Biochemist: The target is an iron-sulfur cluster assembly accessory protein from Cytophagales, and the site is a group of its strands, with neighbouring loops and part of a helix.

The target sequence: MFENLHPVTISARAAEEIQKTMKTKNIPAGYGLRVGVKGGGCGGVSLLIGFDKPKNSDLIYTISDIPVLVDKKHTLYVMGKEVDYYEGEDANGFVFVEPINQIPKEPV

The starting nanobody: QVQLVQSGGGLVQAGGSLRLSCAASVRISSNGHTGWYRQAPGKQRELVADIDGLGFIIYADSGKGRFTISRDNAKNTVYLQMNRLKPEDTAVYYCHADDFGDDGEEAWGQGTQVTVSS

In silico complex, binder last:
Amino acid sequence: MFENLHPVTISARAAEEIQKTMKTKNIPAGYGLRVGVKGGGCGGVSLLIGFDKPKNSDLIYTISDIPVLVDKKHTLYVMGKEVDYYEGEDANGFVFVEPINQIPKEPV
Amino acid sequence: QVQLVQSGGGLVQAGGSLRLSCAASVRISSNGHTGWYRQAPGKQRELVADIDGLGFIIYADSGKGRFTISRDNAKNTVYLQMNRLKPEDTAVYYCHADDFGDDGEEAWGQGTQVTVSS
């Protein structure tokens, strides 16, 4: 059921930056871009990205030749988010954006 | 066990700048994340910015464009440069380190108050 959904999307701009990192960094073979959740203790949760090895509990799919990993237990936290790349005067970096809410109208 | 020691913070007038530092006792791995969270009175703790061992940087919307996170790997230190501060940035700021792929392994700094007066 969730195998037909991409809980998280990646903008074209963010994909370019991730692909540059994959070319210039020494990413181990078989690693993917994990979209994950941190800070779930007493302060709520935050969304993060990073390269990691796949786990048996991961939902795995590909966007723009980037393997994306989402632990299935985190799916509801990340559902409908998009990884974008912000370019500002002082700093550049990845951001999560809240596009048009992509909460499924027909839950699967 | 990673220990995080914060420095910086304090009182600043709106429009001003502050730089926070967070020194880690050991090297953070390439999968590790070091970042800044903040908690204002009556609010949940929220992400401000994060950087991993490969240099991937994430910003929260509230500080996007005004805050810059950076890492000095030789010193195991992460910095948060905060520019054009607003009264809404008033909070306790916490440094956080975590191994992204290892549940429950995290460390928090002691917290530092940032107060922005109008």

How do they meet?

Structural biologist: The structures and binding effects are all a prediction model's guesses, presumably sensible but never measured. The nanobody's CDR2 loop pairs backbone to backbone with target Phe94 and covers target Leu48, Ile49, Phe51 and Phe96. Its CDR3 reaches target Arg34 and Lys38. This design is our baseline, the best so far, on which edits are made.

Biochemist: What happens with aspartate 52 to isoleucine plus tyrosine 59 to isoleucine, in the binder's CDR2?

Structural biologist: That variant is far less likely to bind, by the model. Binder Asp52 grazes target Gly50, while Tyr59 rests on target Ala91, Asn92 and Gly93 and shares a backbone hydrogen bond with Phe94. The variant cannot be placed reliably. Losing the ring's packing may matter, but the edits cannot be separated.

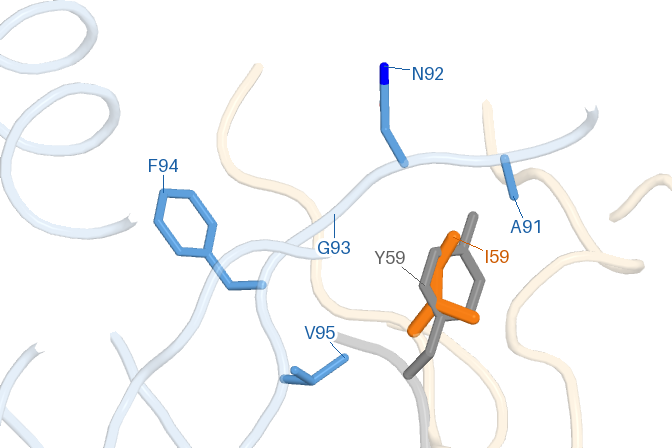
Tyrosine 59 to isoleucine, with the old side chain gray, the new one orange and target Ala91 through Val95 blue. Here and below, any dashes link polar atoms that lie close in one sampled model; the text follows the consensus of the predictions, so the two can differ.

Biochemist: And aspartate 98 to glutamate, in CDR3?

Structural biologist: Expected binding is about the same, so the baseline stays. Aspartate forms a salt bridge with target Lys38; the longer glutamate touches that lysine without the bridge. Binder Leu54 gains target Lys25, and binder Tyr37 loses target Ser46. The bridge itself seems dispensable.

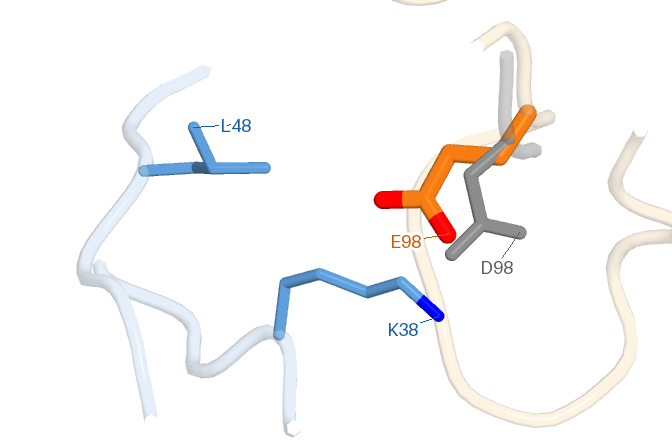
Aspartate 98 to glutamate, beside target Lys38 and Leu48.

Biochemist: Next door, aspartate 99 to leucine?

Structural biologist: This is expected to be a weaker binder. Aspartate only brushes target Lys38, and leucine finds no lasting partner. Binder Gly101 gains a backbone hydrogen bond to that lysine, and binder Asp102 a salt bridge with target Lys55, so the contacts don't explain the decline.

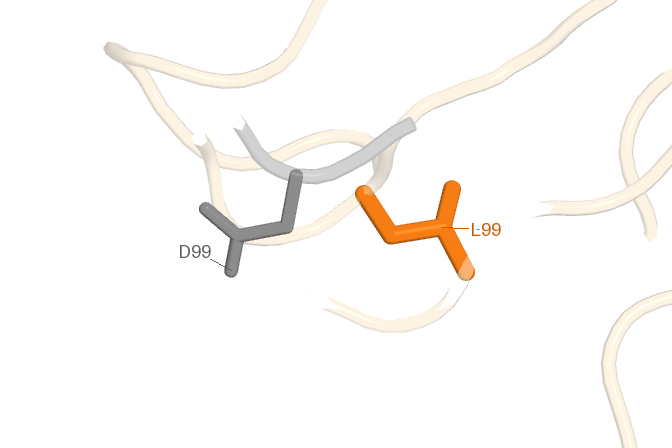
Aspartate 99 to leucine, with no target residue near enough to draw.

Biochemist: What about asparagine 31 to serine, in CDR1?

Structural biologist: The model finds it about as likely to bind. Both side chains skim target Phe51 and Asp52, though binder Ile58 loses its contact with target Ile49.

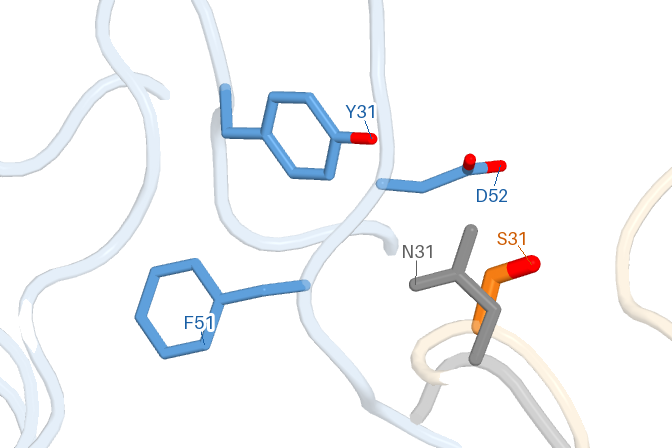
Asparagine 31 to serine, near target Tyr31, Phe51 and Asp52.

Biochemist: And asparagine 31 to aspartate?

Structural biologist: Again, little change in binding is expected, and asparagine stays. The faint contacts with target Phe51 and Asp52 disappear, as does binder Tyr37's with target Ser46. Position 31 apparently contributes little in this baseline.

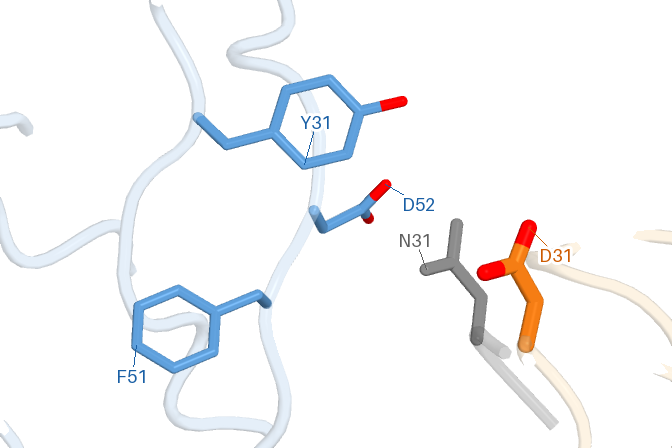
Asparagine 31 to aspartate, near target Tyr31, Phe51 and Asp52.

Biochemist: Asparagine 31 to methionine, with aspartate 50 to methionine in CDR2?

Structural biologist: The pair is less likely to bind, by the model. Binder Asp50 lies against target Leu48, which might seem a good partner for greasy methionine, yet no trustworthy arrangement emerges. Either edit could be responsible.

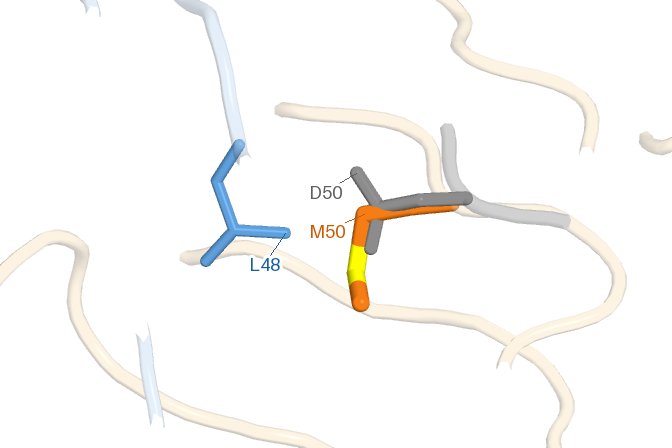
Aspartate 50 to methionine, beside target Leu48.

Biochemist: How does phenylalanine 100 to isoleucine fare, in CDR3?

Structural biologist: A weaker binder is expected. The ring spans target Arg34, Gly36, Lys38 and Leu48, whereas isoleucine reaches only Arg34. Binder Ile58 also loses target Leu48. A flat ring probably covers the backbone exposed at glycine better than a short, branched chain does.

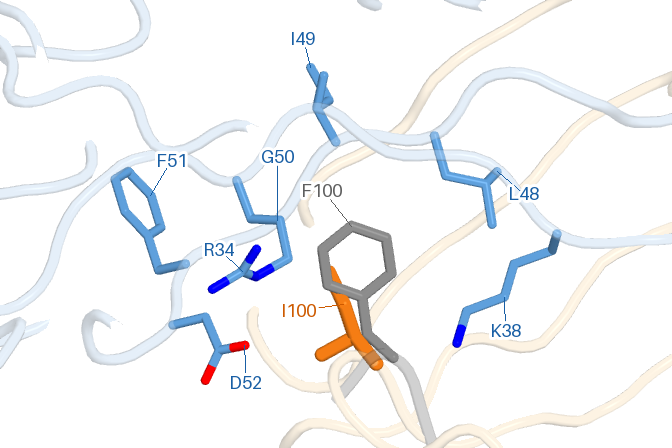
Phenylalanine 100 to isoleucine, with target Arg34, Lys38 and Leu48 through Asp52.

Biochemist: Isoleucine 58 to alanine, in CDR2?

Structural biologist: By the model, binding becomes less likely. Isoleucine sits among target Leu48, Ile49, Phe94 and Phe96, and with alanine the binder's placement is uncertain. A lone methyl group presumably leaves this hydrophobic patch underfilled.

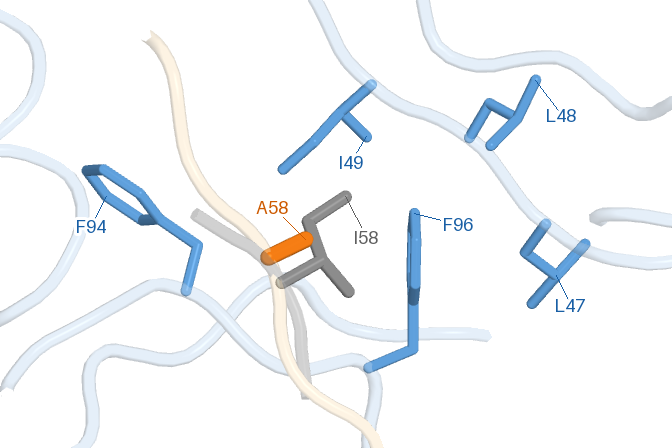
Isoleucine 58 to alanine, among target Leu48, Ile49, Phe94 and Phe96.

Biochemist: What does histidine 33 to leucine do, in CDR1?

Structural biologist: It is expected to give a weaker binder. Histidine lightly touches target Leu48, Ile49 and Gly50, and the variant has no dependable docking. Such faint contacts leave the cause unclear.

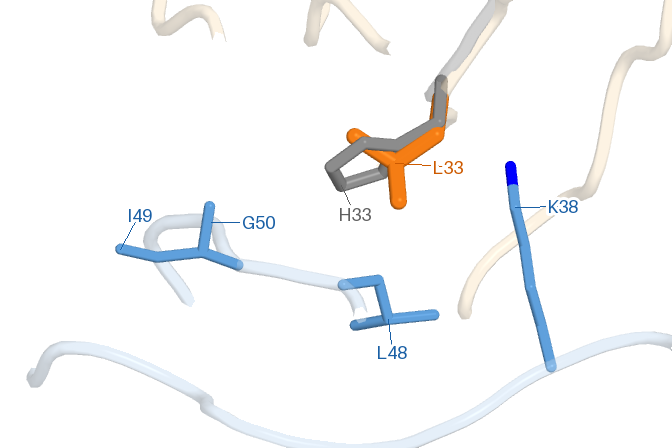
Histidine 33 to leucine, near target Lys38, Leu48, Ile49 and Gly50.

Biochemist: Aspartate 50 to valine together with isoleucine 57 to tryptophan, in CDR2?

Structural biologist: The model makes this one less likely to bind. In the baseline, Asp50 meets target Leu48 and Ile57 pairs with the backbone of target Phe94; the variant's position is unresolved. Bulky tryptophan could disturb that pairing, but valine may equally be the cause.

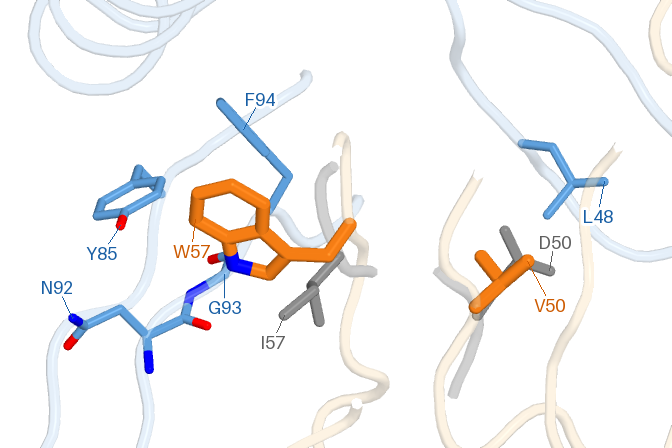
Isoleucine 57 to tryptophan and aspartate 50 to valine, with target Leu48, Tyr85 and Asn92 through Phe94.

Biochemist: And isoleucine 58 to glutamate?

Structural biologist: That is expected to be a much weaker binder. No convincing complex forms in the prediction. Glutamate would bring a charge among target Leu48, Ile49, Phe94 and Phe96, and burying it probably costs more than alanine's gap.

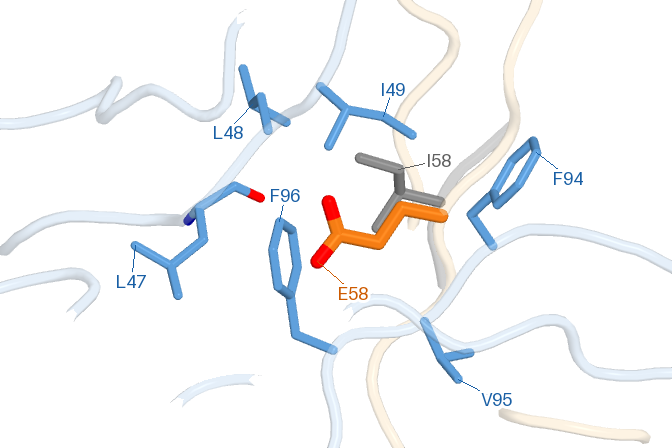
Isoleucine 58 to glutamate, laid onto the baseline pose, among target Leu48, Ile49, Phe94 and Phe96.

Biochemist: Phenylalanine 100 to tyrosine?

Structural biologist: It is less likely to bind, according to the model. Tyrosine holds none of phenylalanine's contacts steadily, although binder Leu54 gains target Lys25. Perhaps the added hydroxyl lacks room or a partner where the ring normally lies.

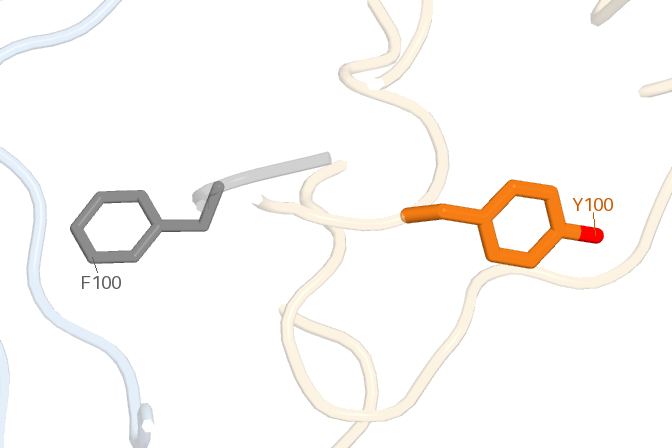
Phenylalanine 100 to tyrosine, with the old binder laid onto the new pose and no target residue within drawing range.

Biochemist: Phenylalanine 56 to glutamate plus tyrosine 59 to serine, in CDR2?

Structural biologist: A far weaker binder is expected. Binder Phe56 nestles among target Thr21, Leu33, Ile49, Phe51 and Phe94, while Tyr59 covers target Ala91 through Gly93. The variant lacks a credible fit. Charge in an oily pocket and the loss of both rings are plausible causes, with neither edit isolated.

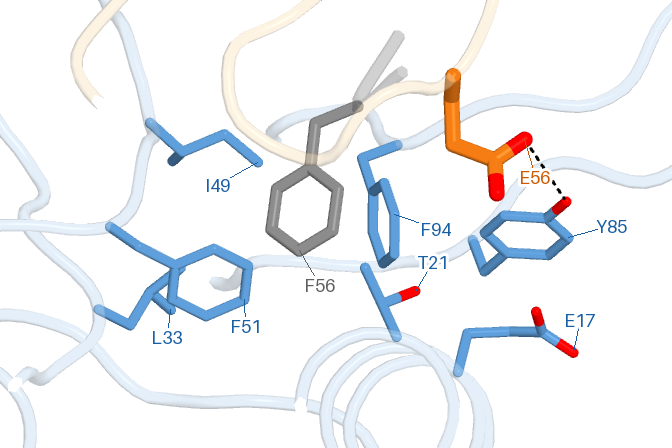
Phenylalanine 56 to glutamate, among target Thr21, Leu33, Ile49, Phe51 and Phe94.

Biochemist: What about aspartate 50 to arginine?

Structural biologist: Binding is less likely, by the model. A short acid against target Leu48 becomes a long base, and the resulting placement is unreliable. Either size or charge could be the trouble.

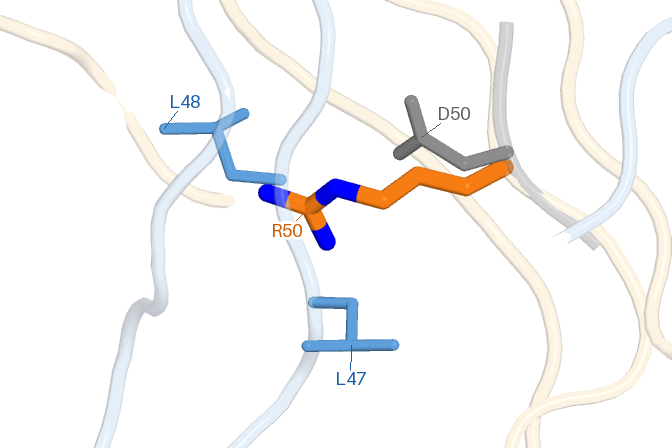
Aspartate 50 to arginine, beside target Leu47 and Leu48.

Biochemist: Phenylalanine 56 to isoleucine?

Structural biologist: This is expected to be a stronger binder, and it becomes the baseline. Isoleucine keeps target Thr21, Ile49, Phe51 and Phe94 but gives up Leu33, while binder Tyr37 loses target Ser46. The contacts alone don't explain the gain; perhaps a smaller hydrophobic side chain fits with less strain.

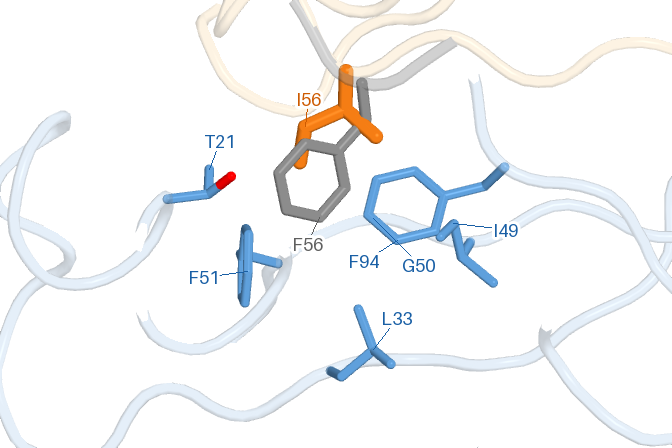
Phenylalanine 56 to isoleucine, among target Thr21, Leu33, Ile49, Phe51 and Phe94.

Biochemist: And leucine 54 to phenylalanine, also in CDR2?

Structural biologist: The model finds it more likely to bind, so it joins Ile56 in the baseline. Just before this edit, Leu54 makes a backbone hydrogen bond to target Lys25. Phenylalanine instead lies against target Ile27, Pro28, Tyr31 and Phe51, a nonpolar, ring-rich surface that probably suits an aromatic partner.

Binder Asp52 now touches target Gly50 and hydrogen bonds to the backbone of Phe51, and binder Leu47 gains target Leu48. Meanwhile, binder Ile57 and Ile58 lose target Gly93 and Leu48, respectively.

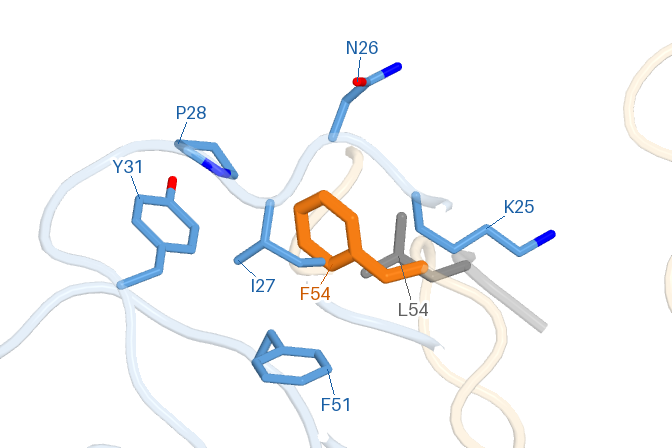
Leucine 54 to phenylalanine, near target Lys25, Ile27, Pro28, Tyr31 and Phe51.

Biochemist: Aspartate 50 to tryptophan?

Structural biologist: The variant is expected to be a weaker binder, so aspartate stays. Tryptophan still touches only target Leu48, which regains binder Ile58 but loses binder Leu47. The extra bulk seems to reshuffle packing without finding another partner.

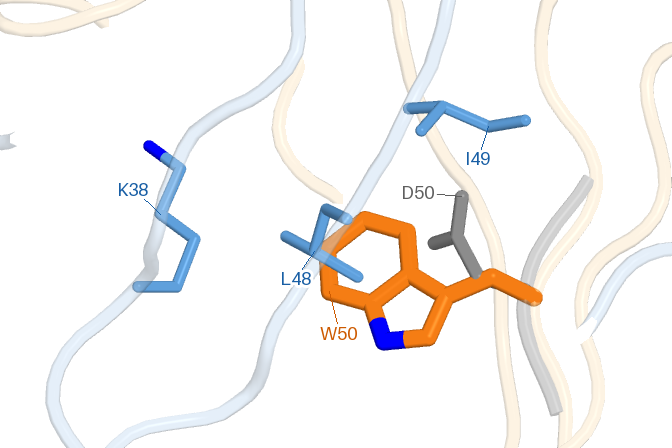
Aspartate 50 to tryptophan, near target Lys38, Leu48 and Ile49.

Biochemist: Isoleucine 58 to threonine with tyrosine 59 to leucine?

Structural biologist: Together they make binding more likely, by the model, and both enter the baseline. Isoleucine contacts target Ile49, Phe94 and Phe96; threonine meets Leu48 and Phe96 and hydrogen bonds to the backbone of Ile49. Unlike alanine or glutamate, it keeps isoleucine's branching near the backbone, and its neutral hydroxyl finds a partner, which may explain why it fits.

Binder Leu59 gives up target Ala91 but keeps Gly93 and the backbone bond with Phe94. Binder Ile56, Ile57 and Asn83 gain target Gly50, Gly93 and Asp90, respectively. Neither edit can take the credit alone.

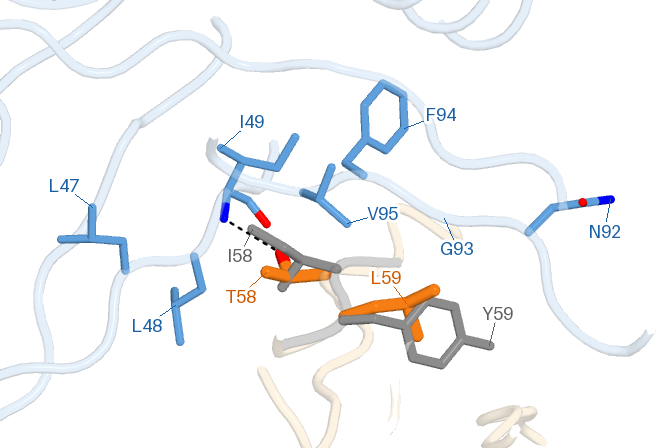
Isoleucine 58 to threonine and tyrosine 59 to leucine, with target Leu47 through Ile49 and Asn92 through Val95.

Biochemist: Isoleucine 56 to leucine with phenylalanine 100 to tryptophan?

Structural biologist: It is expected to bind about equally well, and the baseline stands. Leucine keeps isoleucine's contacts. Tryptophan retains target Arg34, Gly36 and Leu48 and adds Ile49, Gly50 and Asp52. Target Lys38 also gains packing from binder Tyr37 and His96 and a salt bridge with binder Glu106. The wider contact brings no clear predicted benefit, though the edits might offset each other.

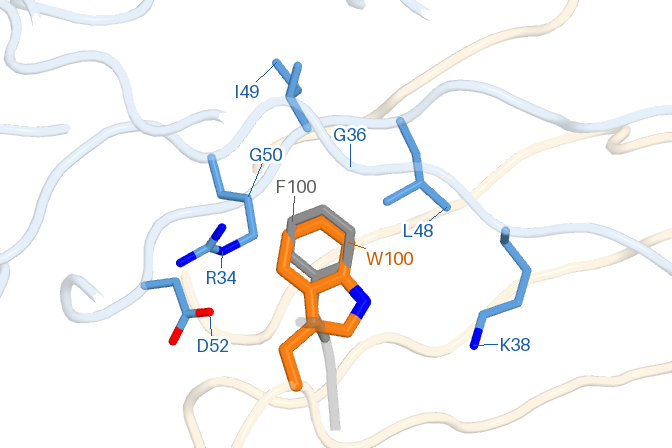
Phenylalanine 100 to tryptophan, near target Arg34, Gly36, Lys38, Leu48 and Asp52.

Biochemist: Which design comes out best?

Structural biologist: The one carrying Phe54, Ile56, Thr58 and Leu59. It is expected to be a far stronger binder than the start, and its interface is predicted with confidence.

Its sequence: QVQLVQSGGGLVQAGGSLRLSCAASVRISSNGHTGWYRQAPGKQRELVADIDGFGIITLADSGKGRFTISRDNAKNTVYLQMNRLKPEDTAVYYCHADDFGDDGEEAWGQGTQVTVSS

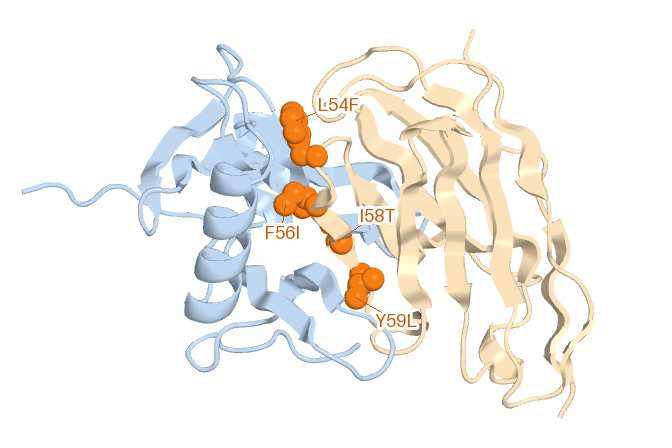
The whole final complex, with the target pale blue, the binder pale orange and side chains that differ from the start as orange spheres.

Biochemist: So what does this target want from a binder?

Structural biologist: The predictions favor an interface carried by CDR2, with binder positions 57 and 59 paired to the backbone of target Phe94. They prefer an aromatic ring at binder position 54, against target Pro28, Tyr31 and Phe51, and a medium, branched hydrophobic side chain at 56. Threonine at 58, bonded to the target's backbone, is favored together with leucine at 59. In CDR3, position 100 suits phenylalanine, with tryptophan tolerated alongside Leu56. Around this core, binder Asp98 pairs with target Lys38, and framework Arg84 with target Glu89 and Asp90.

On the binder, the predictions disfavor alanine or especially glutamate at 58, isoleucine or tyrosine at 100, bulky replacements for Asp50, and probably charge at 56. They also favor keeping His33 and Asp99 over leucine, although both make only faint contact with the target.